Student: The target is ribosomal protein L7Ae from Bacillota, or possibly one domain of it: MQDRILALLGIAARAGKIVSGGFSAEEAVRSRKARLVIIAKDAKNNTIKKFTDKCSFYKIPVCFYGSKDTLGHAVGREDRACVAVTDRGLAESIERLFEDLGKGGCDGNENQ

The starting minibinder has 71 residues: SEEEELEIEMIDLYLRAHDLFELYLRNRRARRYEREIRRIYREAARIFARAENRDLLRTFIEDMRDLLARL

Computed backbone of the complex, before any changes:
């Protein structure tokens, strides 16, 4: 499998467990539907700050991965600066894959 | 929860099946990888039956069926 994180995001999107787009993802965070937020590494600084601050407030893990292009493609959309995973099991599995990548793809309370 | 545990187990089977499929292609479609992929699918099908046809688990099963068709 060429990219496990992008593959799981694709499955999540097909199953209706992804919210993407800035406004919709913010609402998913505020309503606590979001279980994990992934931010593209090439997202603009204001987008990074906005989601990092909101996710910190609502205690939702944030991971930086891919690009706007690769995240968009994985979820069947055009460029996406961020995506929110709304299923707990998928979010947990994706977080474990981040741990395997080198002990710190995600910003949360447990960095190790 | 038990439901979440079945889901996580399904995800693991999915990832293992795809890893094995890459090995299968890289090793001239060797039958030992094909047999293990089919075994993983049977295990996935048993999990799916226990979970009462959840939409997310169905998505994984359908993806693995497409994978089997490529064997």
């Amino acid at each position: 499998m060429q990219d496990r994180i992008l593959a799981l995001l694709g499955i999540a999107a097909r199953a209706g467990k992804i919210v993407s787009g800035g406004f919709s993802a913010e609402e998913a965070v505020r309503s606590r539907k979001a279980r994990l937020v992934i931010i593209a590494k090439d997202a603009k600084n204001n987008t990074i700050k906005k989601f990092t601050d909101k996710c910190s407030f609502y205690k939702i893990p944030v991971c930086f991965y891919g690009s706007k292009d690769t995240l968009g493609h994985a979820v069947g959309r055009e460029d996406r600066a961020c995506v929110a995973v709304t299923d707990r099991g998928l979010a947990e599995s994706i977080e474990r894959l981040f741990e395997d990548l080198g002990k710190g793809g995600c910003d949360g309370n447990e960095n190790q | 929860s038990e439901e979440e545990e079945l889901e996580i187990e399904m995800i693991d089977l999915y990832l293992r099946a795809h890893d094995l499929f890459e090995l299968y292609l890289r090793n001239r479609r060797a039958r030992r990888y094909e047999r293990e992929i089919r075994r993983i699918y049977r295990e996935a099908a048993r999990i799916f039956a226990r979970a009462e046809n959840r939409d997310l688990l169905r998505t994984f099963i359908e993806d693995m069926r497409d994978l089997l068709a490529r064997l």

Where do the two meet?

Tutor: The effect of each mutation is inferred from structure predictions, so structures and outcomes alike are computed, not measured. The binder lays helices 1 and 3 against a mostly helical site. Binder I11, Y14, L15, L56, T59 and F60 cover a hydrophobic patch formed by target L8, I11 and L90. At the rim, binder D19 forms a salt bridge with target R4, and binder D63 with target R14. Binder H18 and E22 reach the target's N-terminus.

Student: Round 1 mutates the binder with Y14V+L56F. What happens?

Tutor: It scores far below the start, with no reliable pose. Y14 lay across target M1, L8 and I11, and L56 against target L90. Valine may leave a gap, or phenylalanine may crowd its neighbors. The start remains the best design so far.

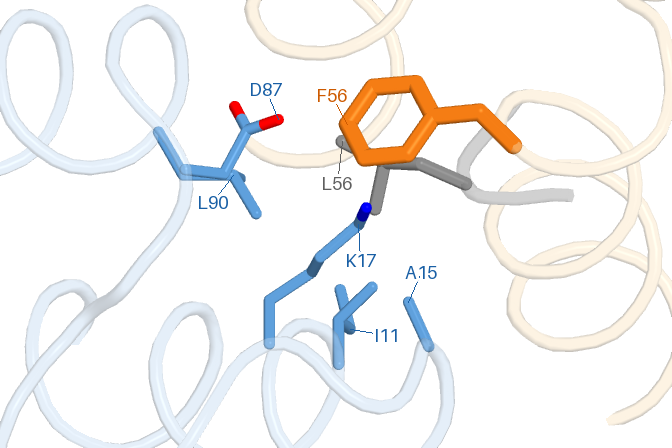
L56F near target I11, A15 and L90, with the old side chain gray, the new one orange and target residues blue. Dashes in these pictures mark polar contacts in a single prediction; some don't hold up in repeat predictions, and the text doesn't count them.

Student: What about E22P+D63E in round 2?

Tutor: It comes out about level in the prediction and is not kept. E63 retains the salt bridge to target R14 and the packing on target I11. Proline gives up E22's hydrogen bonds to the backbone of target M1 and Q2, while binder H18 picks up target Q2. Those bonds appear dispensable.

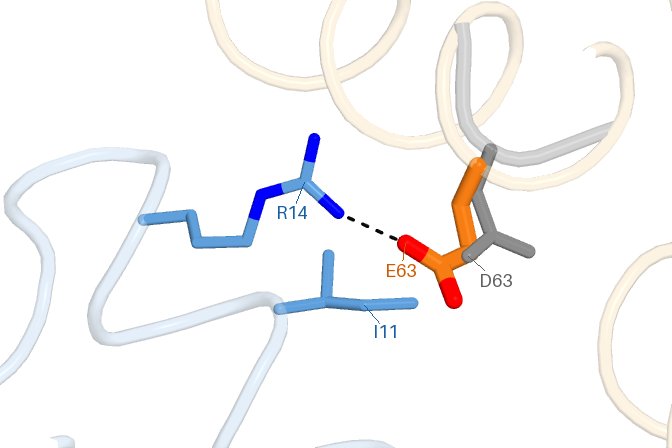
D63E beside target I11 and R14.

Student: Round 3 tries E7L+E22N+T59V+D63R.

Tutor: The calculation strongly disfavors it, and it is dropped. No trustworthy pose emerges, but D63R puts a positive charge where an acid paired with target R14. Repulsion is plausible, although four simultaneous mutations prevent assigning blame.

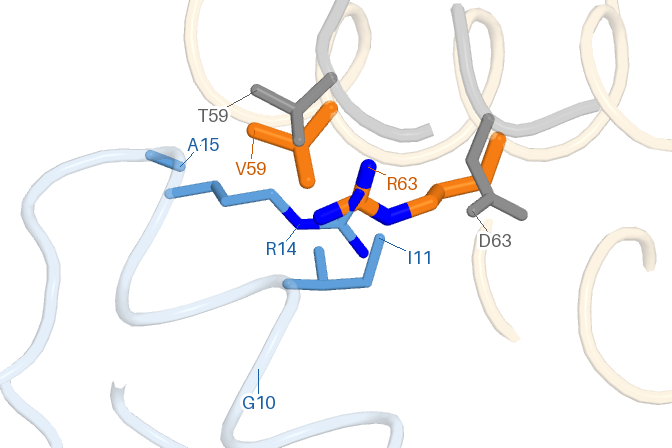
D63R and T59V overlaid on the earlier pose, near target I11, R14 and A15.

Student: And E7D+D19N in round 4?

Tutor: That falls far behind in the prediction, with no dependable placement. Asparagine resembles D19 in shape but lacks the charge for its salt bridge to target R4. D7 shortens an acid that sat near the similarly charged target D87. Either could matter, and we keep the start.

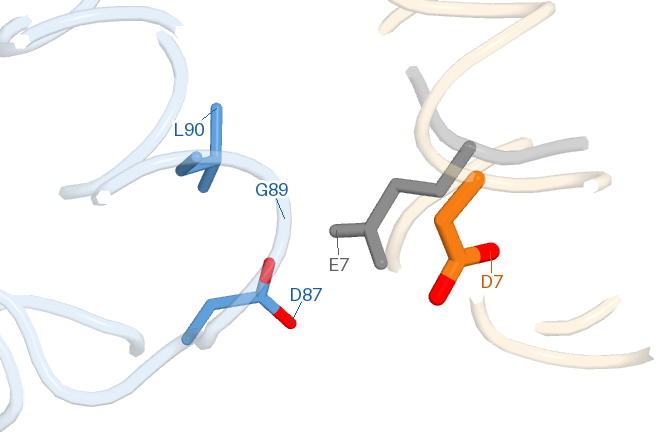
E7D with target D87, G89 and L90.

Student: Round 5 brings I8V+Y14R+E22V+F60L.

Tutor: It scores far below the start and is discarded, its pose uncertain. Binder I8 only grazed the target, but Y14 and F60 both covered target L8 and I11, with F60 also reaching target L90. Trading these rings for a charged chain and a smaller leucine probably leaves the patch poorly covered.

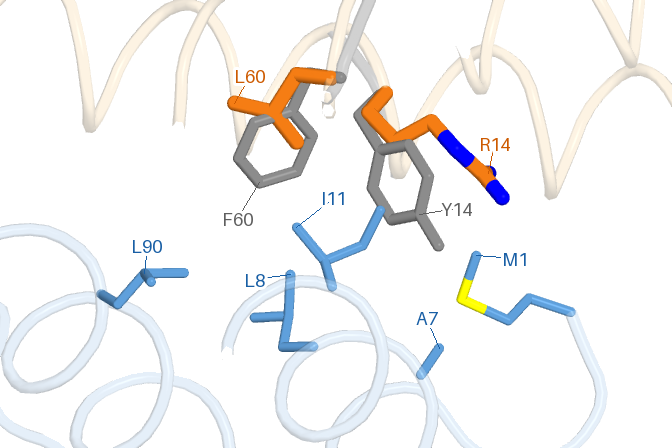
Y14R and F60L overlaid on the earlier pose, by target L8, I11 and L90.

Student: How does L15Y+H18D+R54Q+D63L fare in round 6?

Tutor: It is heavily disfavored by the calculation, which settles on no convincing pose, so the start stays. Tyrosine may be too bulky where L15 met target R4 and L8, and leucine cannot replace D63's salt bridge. H18 had rested on target M1, while binder R54 had no steady contact.

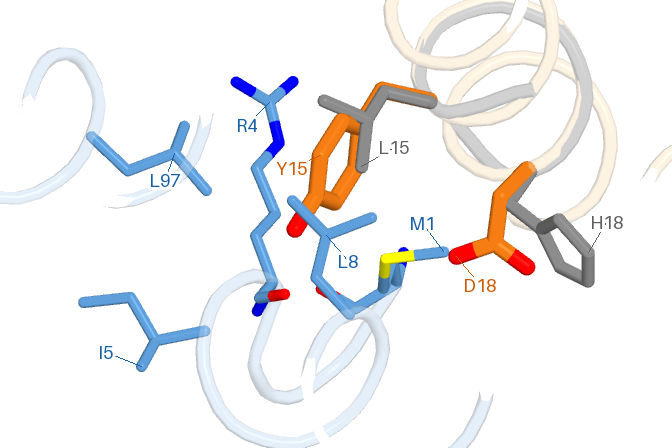
L15Y and H18D overlaid on the earlier pose, with target M1, R4 and L8.

Student: Round 7 is E4D+E22L.

Tutor: It scores about the same as the start and is not adopted. The shorter D4 loses E4's contact with target R88, and L22 only brushes target M1 and Q2. Binder T59 gains contact with target R14. Both mutated edge positions seem to have some freedom.

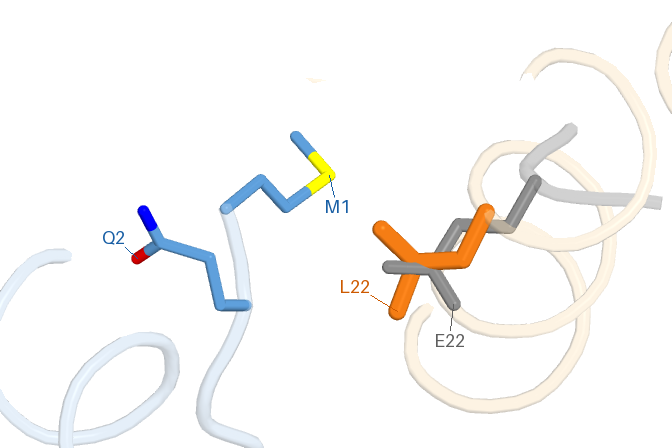
E22L next to target M1 and Q2.

Student: What does E7R+D63E do in round 8?

Tutor: It comes out behind in the prediction, so it is set aside. R7 turns a like-charge encounter with target D87 into a salt bridge, E63 still pairs with target R14, and binder T59 shifts from target I11 to A15. The contacts do not clearly explain the loss. D63E was tolerated in round 2, which casts some suspicion on E7R: an extra salt bridge is no guarantee.

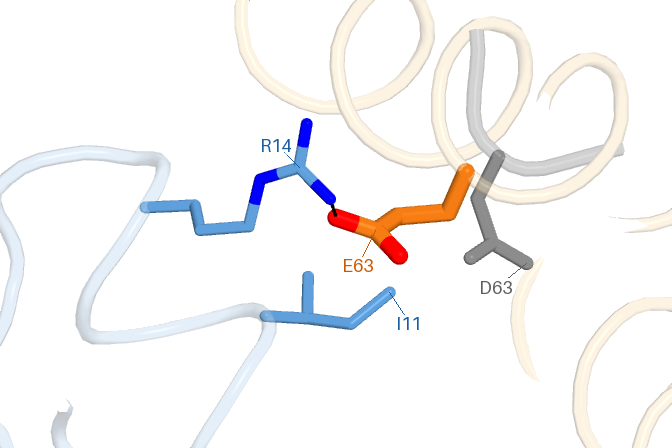
D63E alongside target I11 and R14.

Student: Round 9 makes E4P+L56H.

Tutor: It scores far below the start, yields no reliable pose and is dropped. Histidine brings a polar ring where L56 touched the hydrophobic target L90. Proline removes the side chain that lay on target R88 and may disturb the beginning of helix 1.

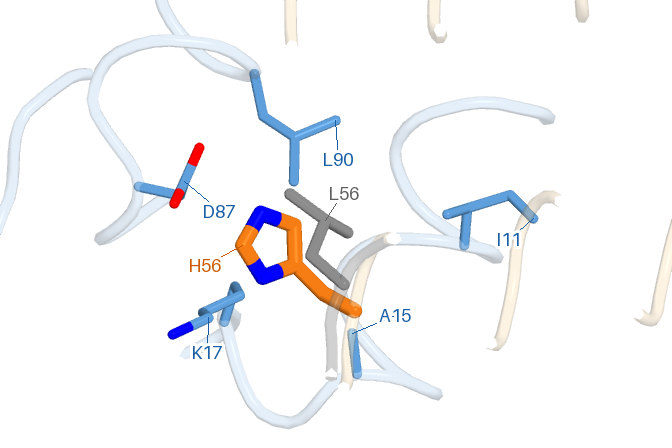
L56H overlaid on the earlier pose, near target A15, D87 and L90.

Student: And round 10, with I11V+Y14K+D19K+E22G?

Tutor: The calculation disfavors it by a wide margin and cannot place it confidently. Valine trims binder I11, which packed on target L8, L90 and S93. K14 brings charge to the hydrophobic patch, K19 would face the positive target R4, and glycine tends to loosen helices. With so many possible causes, none stands out. The start stays.

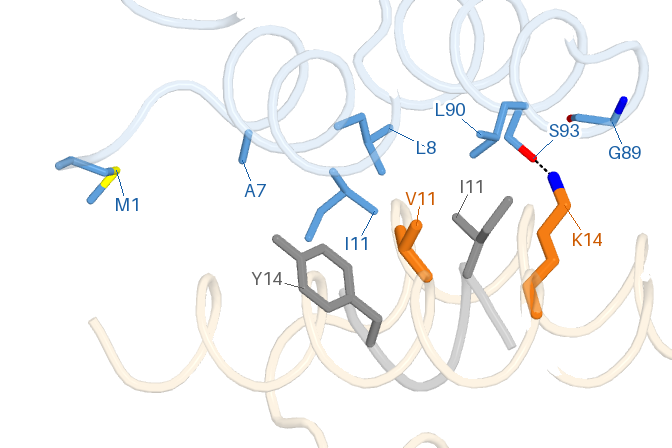
I11V and Y14K among target L8, I11, L90 and S93.

Student: Round 11 tests Y14I+F60M.

Tutor: It lands far behind in the prediction, without a credible pose, and is not kept. Both replacements are hydrophobic, so that alone seems insufficient. The broad, flat rings may fit over target L8 and I11 in a way these side chains cannot.

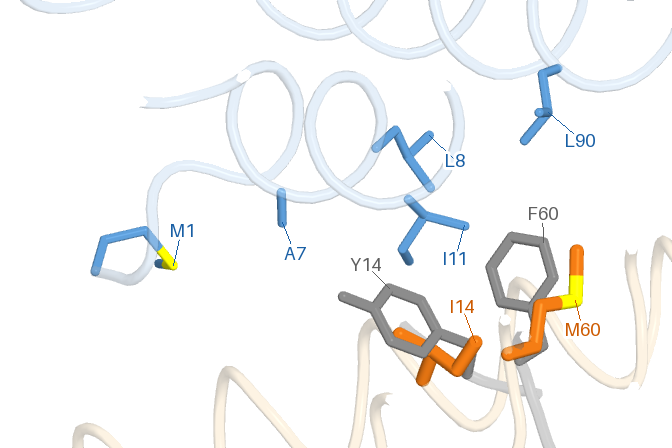
Y14I and F60M facing target L8, I11 and L90.

Student: What comes of D19E+D63S in round 12?

Tutor: It scores far below the start and is dropped, with no dependable pose to inspect. E19 keeps the charge opposite target R4 but changes its reach. Serine removes the charge opposite target R14, making it the likelier cause, though neither is tested alone.

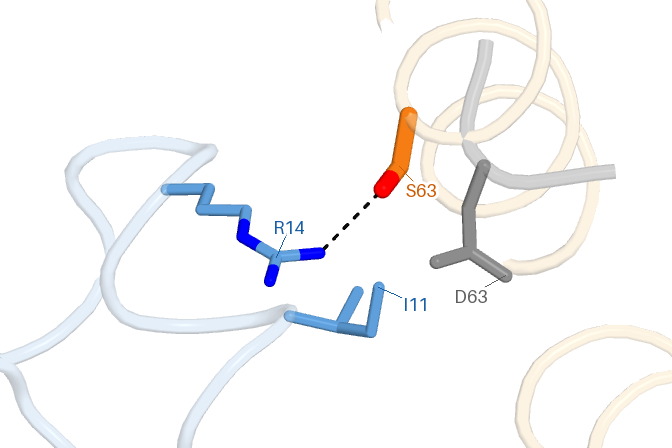
D63S with target I11 and R14.

Student: Round 13 pairs Y14L+D55E.

Tutor: The calculation strongly disfavors it, leaving the pose unresolved and the start in place. Binder D55 had no steady target contact and its mutation is mild. That points toward Y14L, suggesting leucine cannot reproduce the ring's coverage of target M1, L8 and I11.

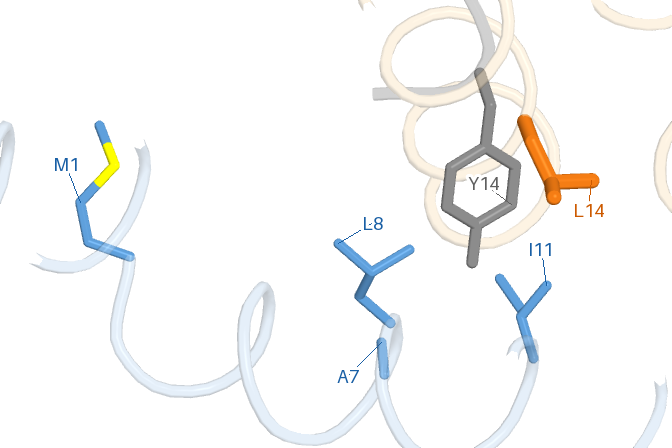
Y14L near target M1, A7, L8 and I11.

Student: What about H18M+D55R in round 14?

Tutor: It comes out ahead in the prediction and becomes the best design so far. M18 packs on target R4 and A7, where histidine touched target M1. R55 gives an idle position a hydrogen bond to the backbone of target R14 and packing on target A15. Binder E22 gains a salt bridge to target R4 and binder T59 meets target R14, while binder E4 leaves target R88. The longer side chains plausibly extend the interface at both ends, but the credit cannot be divided.

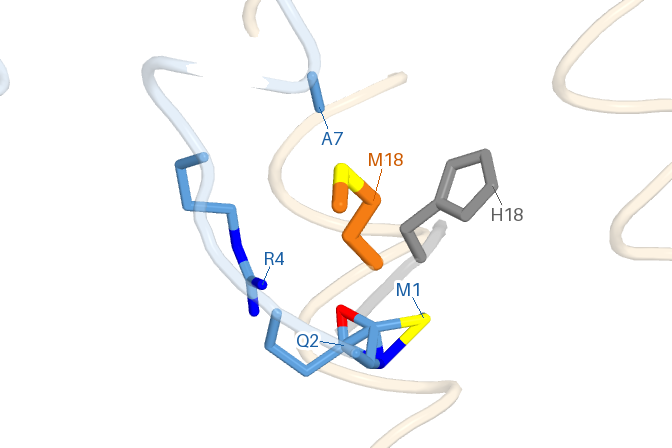
H18M beside target M1, Q2, R4 and A7.

Student: Round 15 adds E22Y+D63S to that design.

Tutor: It scores far below the round 14 design, which we retain. No reliable pose remains. The mutations remove two salt bridges, from E22 to target R4 and from D63 to target R14. D63S also featured in round 12, strengthening the suspicion that position 63 needs an acid.

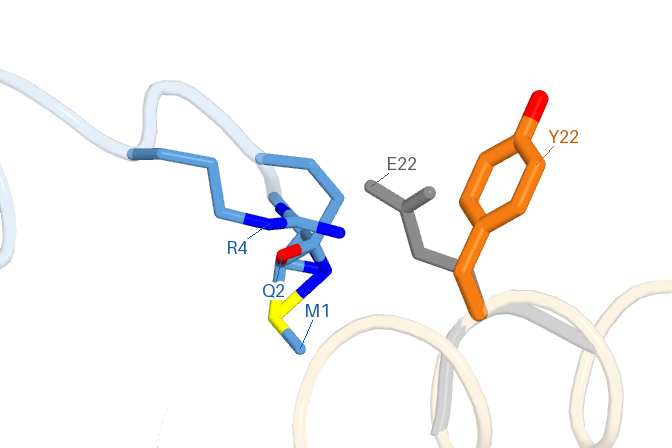
E22Y overlaid on the earlier pose, with target M1, Q2 and R4.

Student: Round 16 tries M18L+E22A+I47V+T59V.

Tutor: The calculation favors it over the round 14 design, and all four mutations carry forward. Valine replaces threonine's hydroxyl with a methyl, keeping target I11 and R14 and adding A15, which plausibly suits this largely nonpolar surface. L18 rests on target Q2 instead of R4 and A7, and binder Y14 picks up target A7. A22 surrenders the salt bridge to target R4, so that bridge is not essential. V47, in helix 2, has no steady target contact. No single mutation can claim the gain.

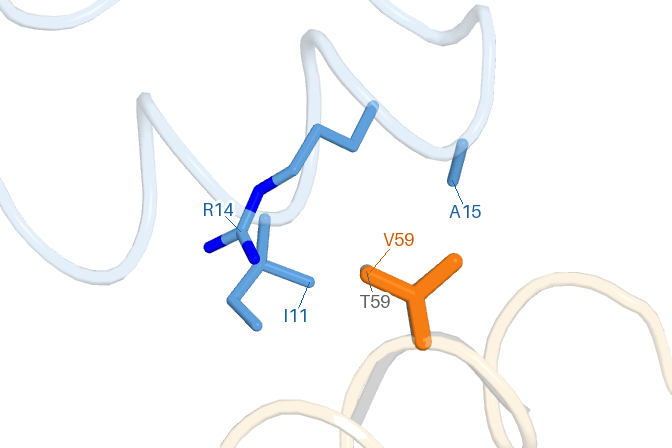
T59V against target I11, R14 and A15.

Student: How does E7N+R55E do in round 17?

Tutor: It scores below the round 16 design and is not kept. There, E7 hydrogen-bonds to the backbone of target L90 despite the nearby target D87, whereas N7 makes no steady contact. R55 only grazed target R14, A15 and G16, and E55 grazes just A15, which binder L56 no longer packs on. These lost contacts may outweigh any relief of charge repulsion.

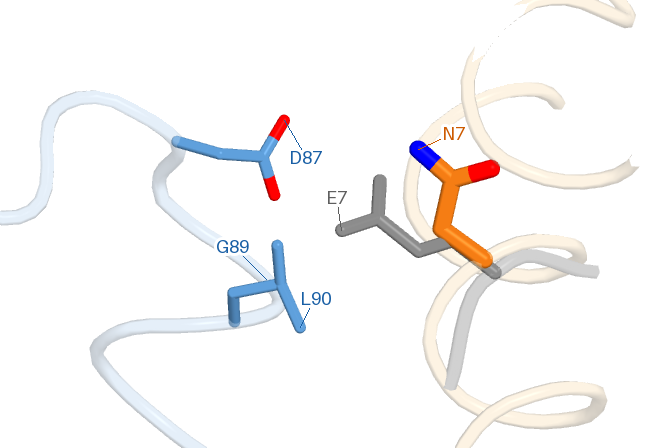
E7N near target D87, G89 and L90.

Student: Round 18 is I11V+L15I+F21Q+R70N.

Tutor: It comes out behind in the prediction, so the round 16 design stands. V11 keeps target L8 and S93 but loses L90. I15 keeps target R4 and L8 but loses the L97 contact that leucine makes in that design. Binder position 21 skims target Q2 either way, and 70 has no steady contact, so thinner hydrophobic packing is the likely explanation.

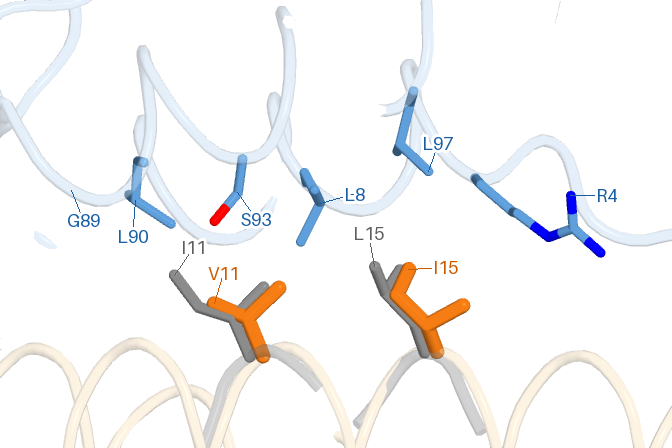
I11V and L15I with target L8, L90, S93 and L97.

Student: And E4R+I11D+L15K+L18M in round 19?

Tutor: It is strongly disfavored by the calculation, has no trustworthy pose and is dropped. I11D and L15K put charges where nonpolar side chains covered target L8, L90 and L97, and burying charge is usually costly. E4R also reverses an acid that pairs with target R88 in the best design so far. Methionine at 18 was accommodated earlier, so it is less suspect.

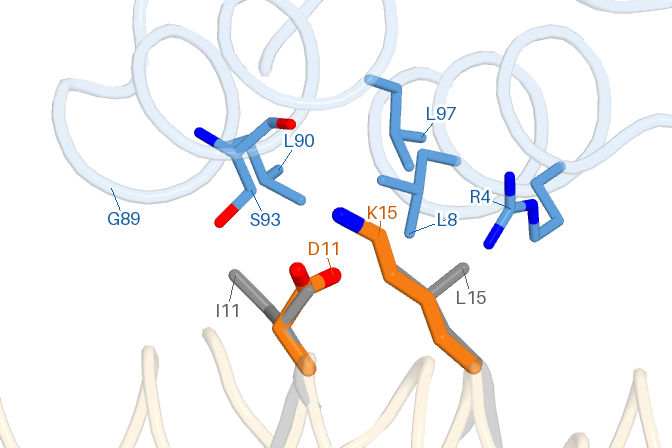
I11D and L15K overlaid on the earlier pose, among target R4, L8, L90 and L97.

Student: Which design is best overall?

Tutor: The round 16 design, which scores far above the start and has a confidently predicted interface. It carries H18L+E22A+I47V+D55R+T59V: SEEEELEIEMIDLYLRALDLFALYLRNRRARRYEREIRRIYREAARVFARAENRRLLRVFIEDMRDLLARL

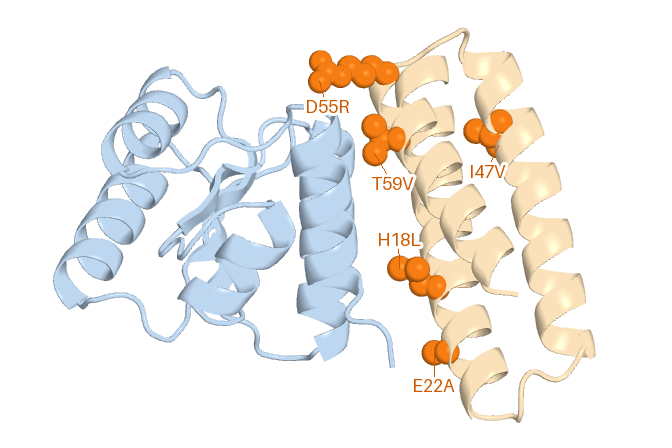
The whole final complex, with the target pale blue, the binder pale orange and side chains that differ from the start as orange spheres.

Student: So what does this target want from a binder?

Tutor: The predictions favor a closely fitted hydrophobic face over target L8, I11 and L90. On the binder, that means aromatic rings at 14 and 60, isoleucine at 11, and leucines at 15 and 56. Valine at 59, a nonpolar residue at 18 and arginine at 55 accompany the gains, though none is tested alone.

At the rim, they favor acids facing target arginines: aspartate or perhaps glutamate at binder 63 for target R14, and binder D19 for target R4. Binder E4 pairs with target R88 but seems less critical. Binder E7 appears worth keeping for its backbone hydrogen bond, while position 22 tolerates several side chains.

Since the mutations come in groups, these preferences are inferences. For predicted binding, avoid shrinking the central side chains, putting charge on the hydrophobic patch, or removing the acids at binder 19 and 63.